The starting design is an antibody Fv that rests against a helical face of a PH domain-containing protein from Kaistia, mainly through its first two heavy-chain loops, with help from the third light-chain loop. All structures and binding effects here are computed estimates that await experimental confirmation.

The target sequence is: MDVLELLGALHNALQAGASVDDTESWMQAFGAIRREIEADPKSDKYDIETLDVLAGKLATLIAELEAGRPEPDFKPARTWVAALGAAVHRRRS

The starting design is: VH: EVQLAESGGGLVQPGGSLRLSCAASGFIRRSDAMHWVRQVTGNGLEWVSTIVLRVIIFYSDSVKGRFTVSRENAKNALFLQINGLRAGDTAVYYCARSARVDRSPLDLWGRGTLVTVSS VL: DIQMTQSPSSLSASLGDRVTITCRASQTIGNYLNWYQQKPGKAPKLLIYGASSLEIGVPSRFSGSGSGTDFTLTISSLQPEDFATYYCQQSDREFYLTFGQGTRLEIK

Predicted structure:
Amino acid sequence: MDVLELLGALHNALQAGASVDDTESWMQAFGAIRREIEADPKSDKYDIETLDVLAGKLATLIAELEAGRPEPDFKPARTWVAALGAAVHRRRS
Amino acid sequence: EVQLAESGGGLVQPGGSLRLSCAASGFIRRSDAMHWVRQVTGNGLEWVSTIVLRVIIFYSDSVKGRFTVSRENAKNALFLQINGLRAGDTAVYYCARSARVDRSPLDLWGRGTLVTVSS
Amino acid sequence: DIQMTQSPSSLSASLGDRVTITCRASQTIGNYLNWYQQKPGKAPKLLIYGASSLEIGVPSRFSGSGSGTDFTLTISSLQPEDFATYYCQQSDREFYLTFGQGTRLEIK
Repeated sequence: MDVLELLGALHNALQAGASVDDTESWMQAFGAIRREIEADPKSDKYDIETLDVLAGKLATLIAELEAGRPEPDFKPARTWVAALGAAVHRRRS
Repeated sequence: EVQLAESGGGLVQPGGSLRLSCAASGFIRRSDAMHWVRQVTGNGLEWVSTIVLRVIIFYSDSVKGRFTVSRENAKNALFLQINGLRAGDTAVYYCARSARVDRSPLDLWGRGTLVTVSS
Repeated sequence: DIQMTQSPSSLSASLGDRVTITCRASQTIGNYLNWYQQKPGKAPKLLIYGASSLEIGVPSRFSGSGSGTDFTLTISSLQPEDFATYYCQQSDREFYLTFGQGTRLEIK
């Protein structure tokens, strides 16, 4: 699956109503996205730094879901998935 | 009470490899961050790597490309594969935990395992 | 990267002395600063987190203060078990941790 398709799918999955049961698929998608970006010779430092920030936001969200927080905050992770998608799209366009 | 115990250290020649293990004797959440930190004898502490959930992984620049961290949550085990060893990698290697709650400290440390890279 | 600089690198003190160790960050880290104690041959032990919060089981003679870039660890009345090396560590970067170089506290 293309990295932009993986990013789009992850962005759509990171919404209110998602549960702890969804987090394994998020981690698999993130792992695939990371592998594609790190292997791509066109990736630059901004892409890697954005990936690192996304990793942190995703880890925080997953921890909130596992702890049963009543209103998990999906916005930071969604925002950084979108930022990474824009960066990848710009580079390939 | 959770305790961490490292193993797998030893004497190795330059360019060699070792696999370090960290076993936890108690409950560790998969969302807790696990870290490797090393210390050259008589010197300070140096962060090596962090893993959260088996795919969120970070390395210090000094080890990136040579070291691989992995985690087996079902076994409460953390691993560090260390390849291409150099004299500068000689150190006591600690595993440590931070609770994944808003930039938490390293509140749990193992006793350390010594890696010696001989010339 | 956020560099952490401790001062002094070492000091000698007598039992009962008040001791102050400082830590400076190369950029603001809010209050995300932790202090650790390490005795020879032992793992580091968390003393203070969030600049000023005492970890459970740590004696009240230890205190921390500061925010932004300048932080202080104080031991109000030195005890024999306090002779050790002390490290500050920033946790403002969630995953790229950095430690100060350490301050070795010795008996005079």

Residues are numbered sequentially along each chain, not by an antibody scheme. In CDR-H2, heavy L53, V55 and I56 cover a nonpolar patch formed by target M27, F30, A55, A59 and I62. Acidic residues border this patch: heavy R30 pairs with target E24 and E66, heavy R54 also pairs with E24, and light Y96 hydrogen-bonds to target D52. Each step is compared with the baseline, the best design up to that point.

Owing to heavy L53->M + heavy R100->F, the complex is predicted to weaken. L53 sits against target M27, A59 and I62, while R100, in CDR-H3, only grazes target A63. The variant has no reliable pose. Flexible methionine may fill the patch less well than branched leucine, but the two swaps cannot be separated, and neither is kept.

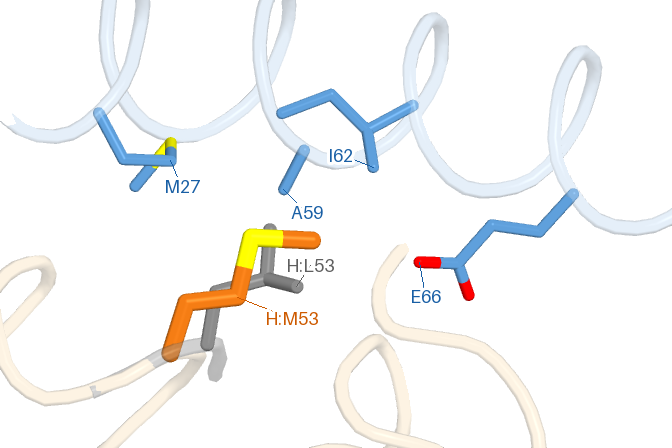
Heavy L53->M near target M27, A59, I62 and E66, with the old side chain gray, the new one orange and target residues blue. Dashes in these pictures mark polar contacts in a single prediction; a bond that most other predictions lack is treated as absent in the text.

Computationally, the binder carrying heavy I56->T + light E94->Q binds far more favorably than the baseline. I56 lies on target F30, A55 and A59; the smaller, polar threonine keeps F30 and meets R34 instead of the alanines. Light Q94 brushes target D52 and G56, and removing a negative charge near D52 may ease repulsion. Elsewhere, heavy R30 trades its salt bridge to target E66 for a backbone hydrogen bond and reaches M27, while heavy S31 replaces L53 against target I62. Both swaps carry forward and share the credit.

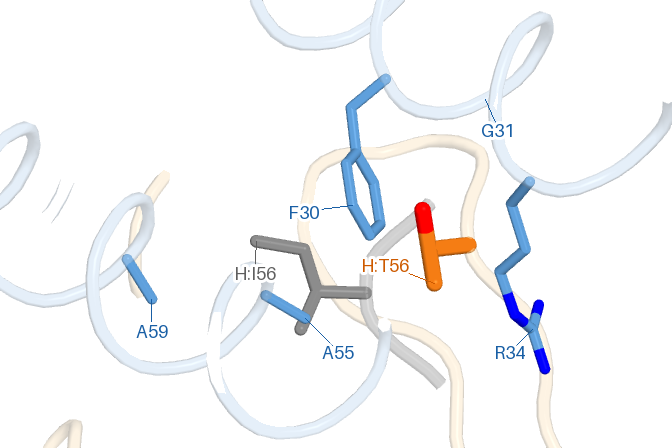
Heavy I56->T with target F30, G31, R34, A55 and A59.

Heavy R54->L is expected to make the binder hold the target better. Arginine forms a salt bridge with target E24 and touches M27, whereas leucine makes nonpolar contact with both. An exposed salt bridge often yields little once the cost of shedding water is paid, so a compact hydrophobic group beside the methionine plausibly offers more. This design becomes the baseline.

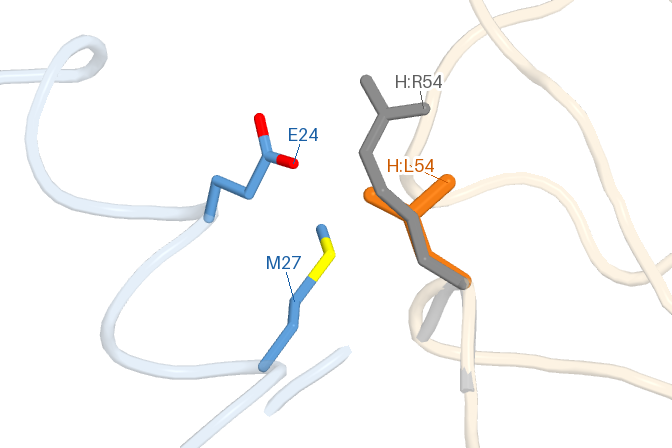
Heavy R54->L beside target E24 and M27.

In the next step, heavy R30->G + light F95->K is predicted to weaken binding greatly. In the current baseline, R30 lies against target M27 and holds E66 through both a salt bridge and a backbone hydrogen bond, while F95 covers target A55 and G56. Glycine removes one side chain, and lysine brings charge to an uncharged surface. Either could explain why no dependable pose emerges, and the baseline stands.

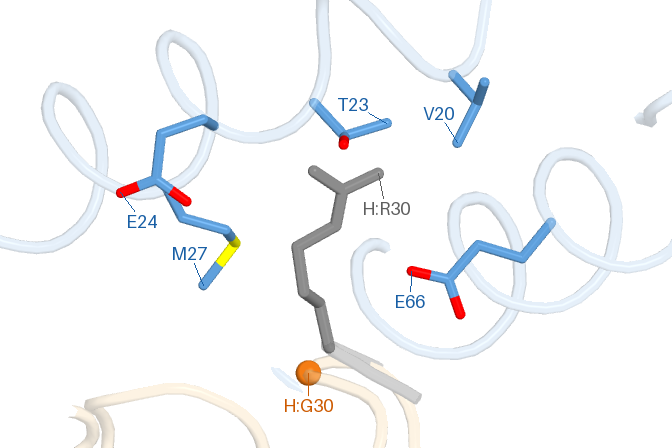
Heavy R30->G with target V20, T23, E24, M27 and E66.

With heavy L53->S + light Y96->D, the modelled complex becomes much weaker. L53 is by now central, touching target M27, F30, A55, L58 and A59, and serine is too small and polar to fill that space. Y96 only skims target R34 and D52, but an aspartate there could repel D52. The variant finds no settled placement and is dropped.

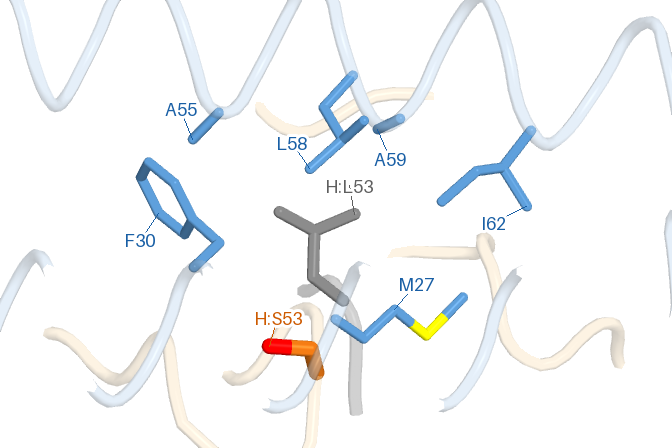
Heavy L53->S, laid onto the earlier design's pose, with target M27, F30, A55, L58, A59 and I62.

The binder carrying heavy L54->E is computed to bind far less favorably than the baseline. Leucine's contacts with target E24 and M27 give way to an unresolved pose. Because the swap stands alone, the loss belongs to this position: glutamate probably repels E24 and makes a poor cover for M27. Leucine stays.

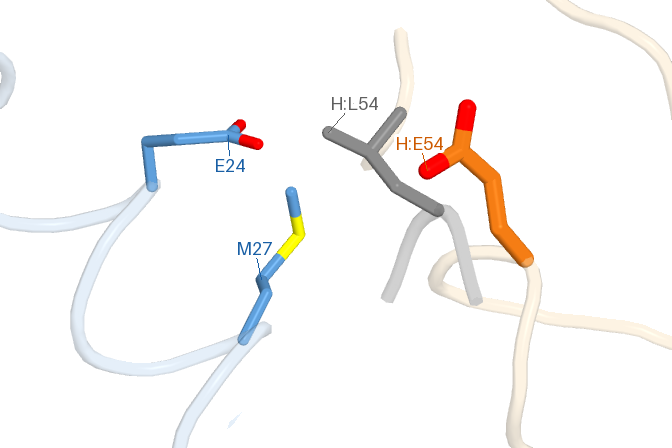
Heavy L54->E next to target E24 and M27.

Heavy S31->W + light F95->H makes the binder, by prediction, much worse at binding. The small S31 fits against target I62 and A63 and hydrogen-bonds to E66, so tryptophan would likely crowd the helix and forfeit that side-chain bond. Histidine offers target A55 and G56 a more polar ring than phenylalanine. With no trustworthy pose, these remain inferences, and both swaps are discarded.

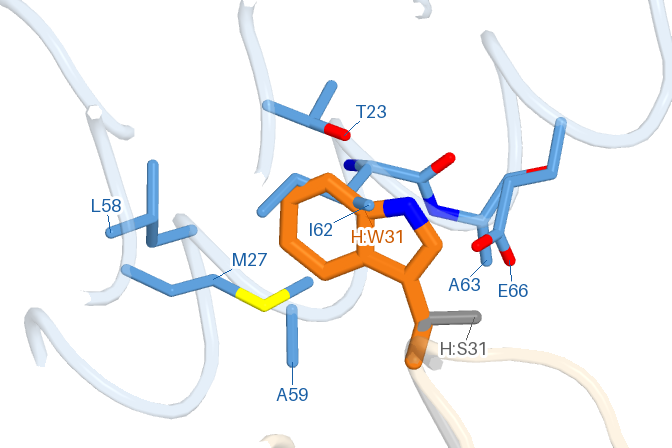
Heavy S31->W, laid onto the earlier design's pose, with target T23, M27, L58, A59, I62, A63 and E66.

The combination heavy R30->I + heavy F58->Q is predicted to weaken binding sharply. Isoleucine might still touch target M27, but it cannot replace arginine's charge pairing with E66. Glutamine removes the aromatic ring that rests on target R34, a favorable kind of neighbor for an arginine. The pose is uncertain, the cost cannot be divided, and the baseline is unchanged.

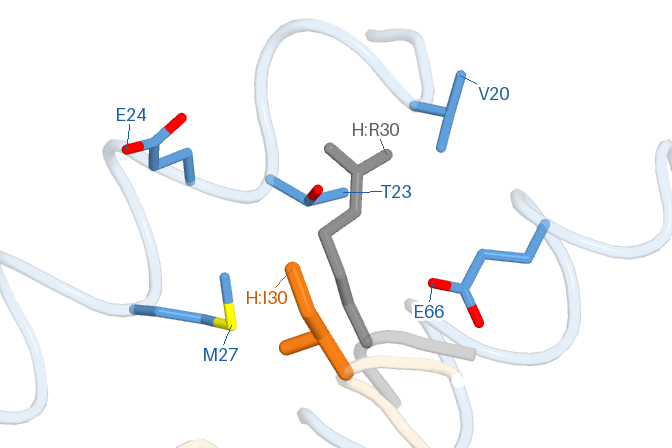
Heavy R30->I with target V20, T23, E24, M27 and E66.

Owing to heavy R29->D, the computed complex weakens greatly. R29 makes only glancing contact with target A63 and E66, so lost packing hardly explains why the variant lacks a credible pose. Charge acts at a distance, however, and reversing it beside E66 is a likely cause, although a change in loop shape is also possible. Arginine is retained.

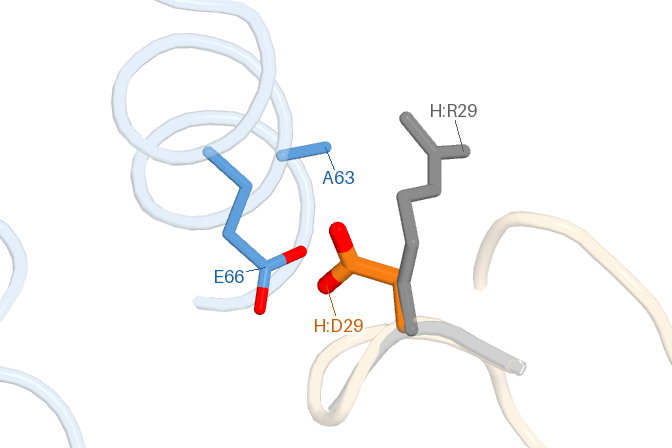
Heavy R29->D, laid onto the earlier design's pose, near target A63 and E66.

Computationally, the binder carrying heavy T56->I + light Y96->R binds far less favorably than the baseline. The restored isoleucine keeps target F30 and R34 and adds A55, but heavy L53 loses both F30 and A55, and heavy R30 loses its backbone bond to target E66. Light R96 finds no stable partner, even with target D52 nearby. The larger residue at heavy 56 may displace L53 from the patch, though the light-chain swap could also be responsible. Neither is adopted.

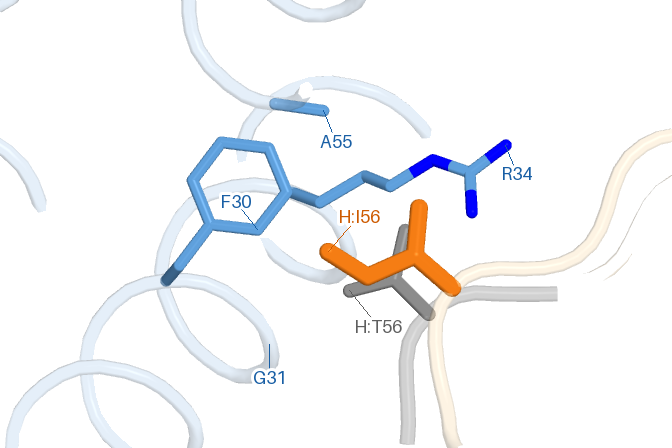
Heavy T56->I with target F30, G31, R34 and A55.

Heavy R30->L + heavy L54->R is expected to make the binder grip the target much less well. The pair effectively exchanges a charged and a nonpolar residue, removing the partner of target E66 and undoing the earlier gain beside target M27. No convincing pose results. Net charge is unchanged, which suggests that its placement matters, and the baseline holds.

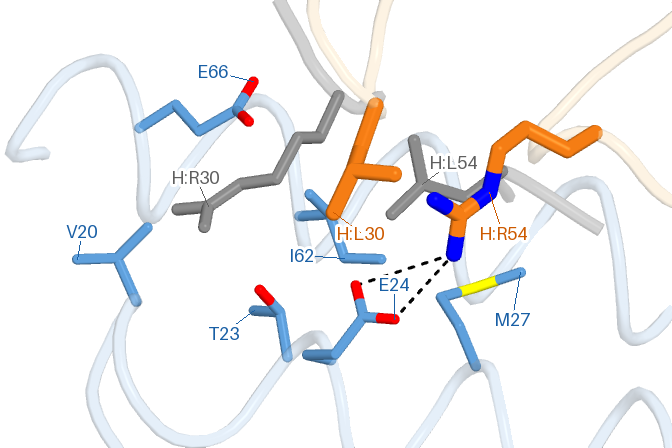
Heavy R30->L + heavy L54->R with target V20, T23, E24, M27, I62 and E66.

In the following step, heavy L54->F + heavy F58->L is predicted to weaken binding. F54 keeps target M27 but loses E24, and heavy L58 touches target D52 instead of R34. Despite some new contacts nearby, heavy L53 leaves target M27, heavy T56 leaves F30, and heavy R30 loses its backbone bond to E66. Both swaps preserve hydrophobic character, so shape appears to count as well. The variant is set aside.

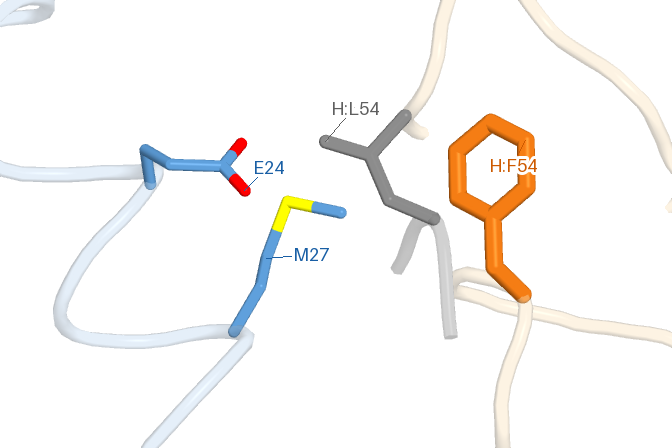
Heavy L54->F beside target E24 and M27.

With heavy R30->K + heavy I57->T, the modelled complex strengthens. Lysine keeps the contact with target M27 and the backbone bond to E66, but its salt bridge goes to E24, against which it also rests. It may thereby supply the charge partner that heavy 54 no longer provides. T57 preserves isoleucine's backbone hydrogen bond to target R34, so the visible change is at heavy 30, though neither swap is tested alone. Both enter the baseline.

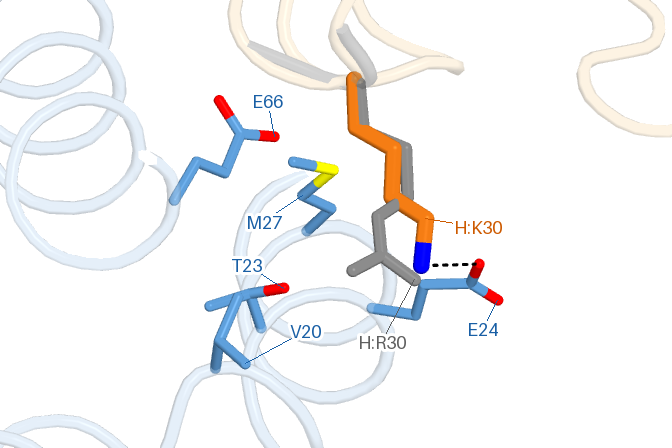
Heavy R30->K with target V20, T23, E24, M27 and E66.

The binder carrying heavy L54->E + heavy D102->E is computed to bind far less favorably than this new baseline. Glutamate again replaces the leucine lying on target E24 and M27, and the pose cannot be established. D102, in CDR-H3, only just reaches target T60, and its swap conserves charge. Position 54 is the likelier cause, and the pair is rejected.

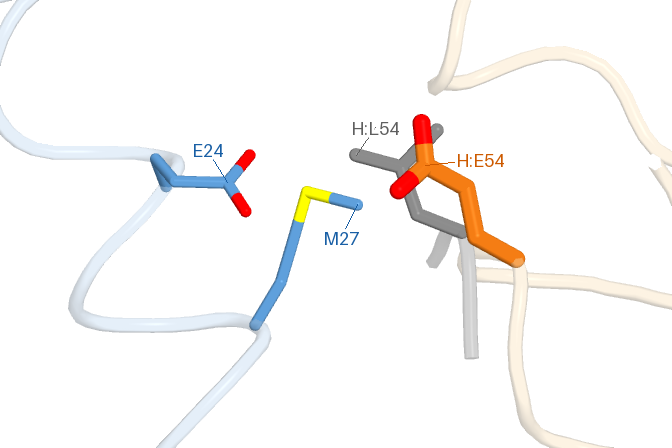
Heavy L54->E with target E24 and M27.

Heavy L54->E on its own makes the predicted binding much worse, again without a reliable pose. This swap is therefore sufficient for a large loss without the change at heavy 102. Even with heavy K30 available to pair with target E24, a second acid there seems poorly tolerated, and leucine remains.

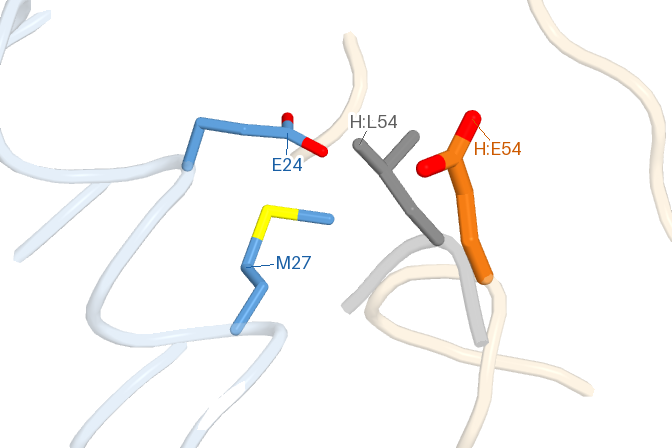
Heavy L54->E near target E24 and M27.

The best design overall carries heavy R30->K + heavy R54->L + heavy I56->T + heavy I57->T + light E94->Q. It is predicted to bind far better than the starting design, and its interface is modelled with confidence.

Its sequence is: VH: EVQLAESGGGLVQPGGSLRLSCAASGFIRKSDAMHWVRQVTGNGLEWVSTIVLLVTTFYSDSVKGRFTVSRENAKNALFLQINGLRAGDTAVYYCARSARVDRSPLDLWGRGTLVTVSS VL: DIQMTQSPSSLSASLGDRVTITCRASQTIGNYLNWYQQKPGKAPKLLIYGASSLEIGVPSRFSGSGSGTDFTLTISSLQPEDFATYYCQQSDRQFYLTFGQGTRLEIK

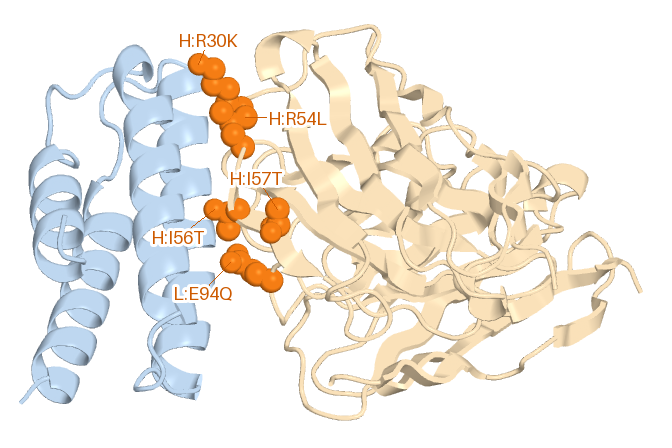
The whole final complex, with the target pale blue, the binder pale orange and side chains that differ from the start as orange spheres.

For this target, the predictions favor a closely fitted nonpolar center with positive charge at its acidic rim. Leucine at heavy 53 fills the patch of target M27, F30, A55, L58 and A59, and leucine at heavy 54 covers M27 beside E24. At the rim, heavy K30 pairs with target E24, heavy R29 lies against E66, the small heavy S31 hydrogen-bonds to E66, and light R93 forms a salt bridge with target D52. Target R34 is met by threonine at heavy 56, the backbone of heavy 57 and the ring of heavy F58, while light F95 covers target A55 and G56 next to a neutral light Q94. The clearest things to avoid are acids at heavy 29 and 54. On the less certain evidence of paired swaps, the predictions also disfavor losing the charge at heavy 30, adding bulk at heavy 31, 54 or 56, replacing leucine at heavy 53, and giving up the aromatic residues at heavy 58 and light 95 and 96.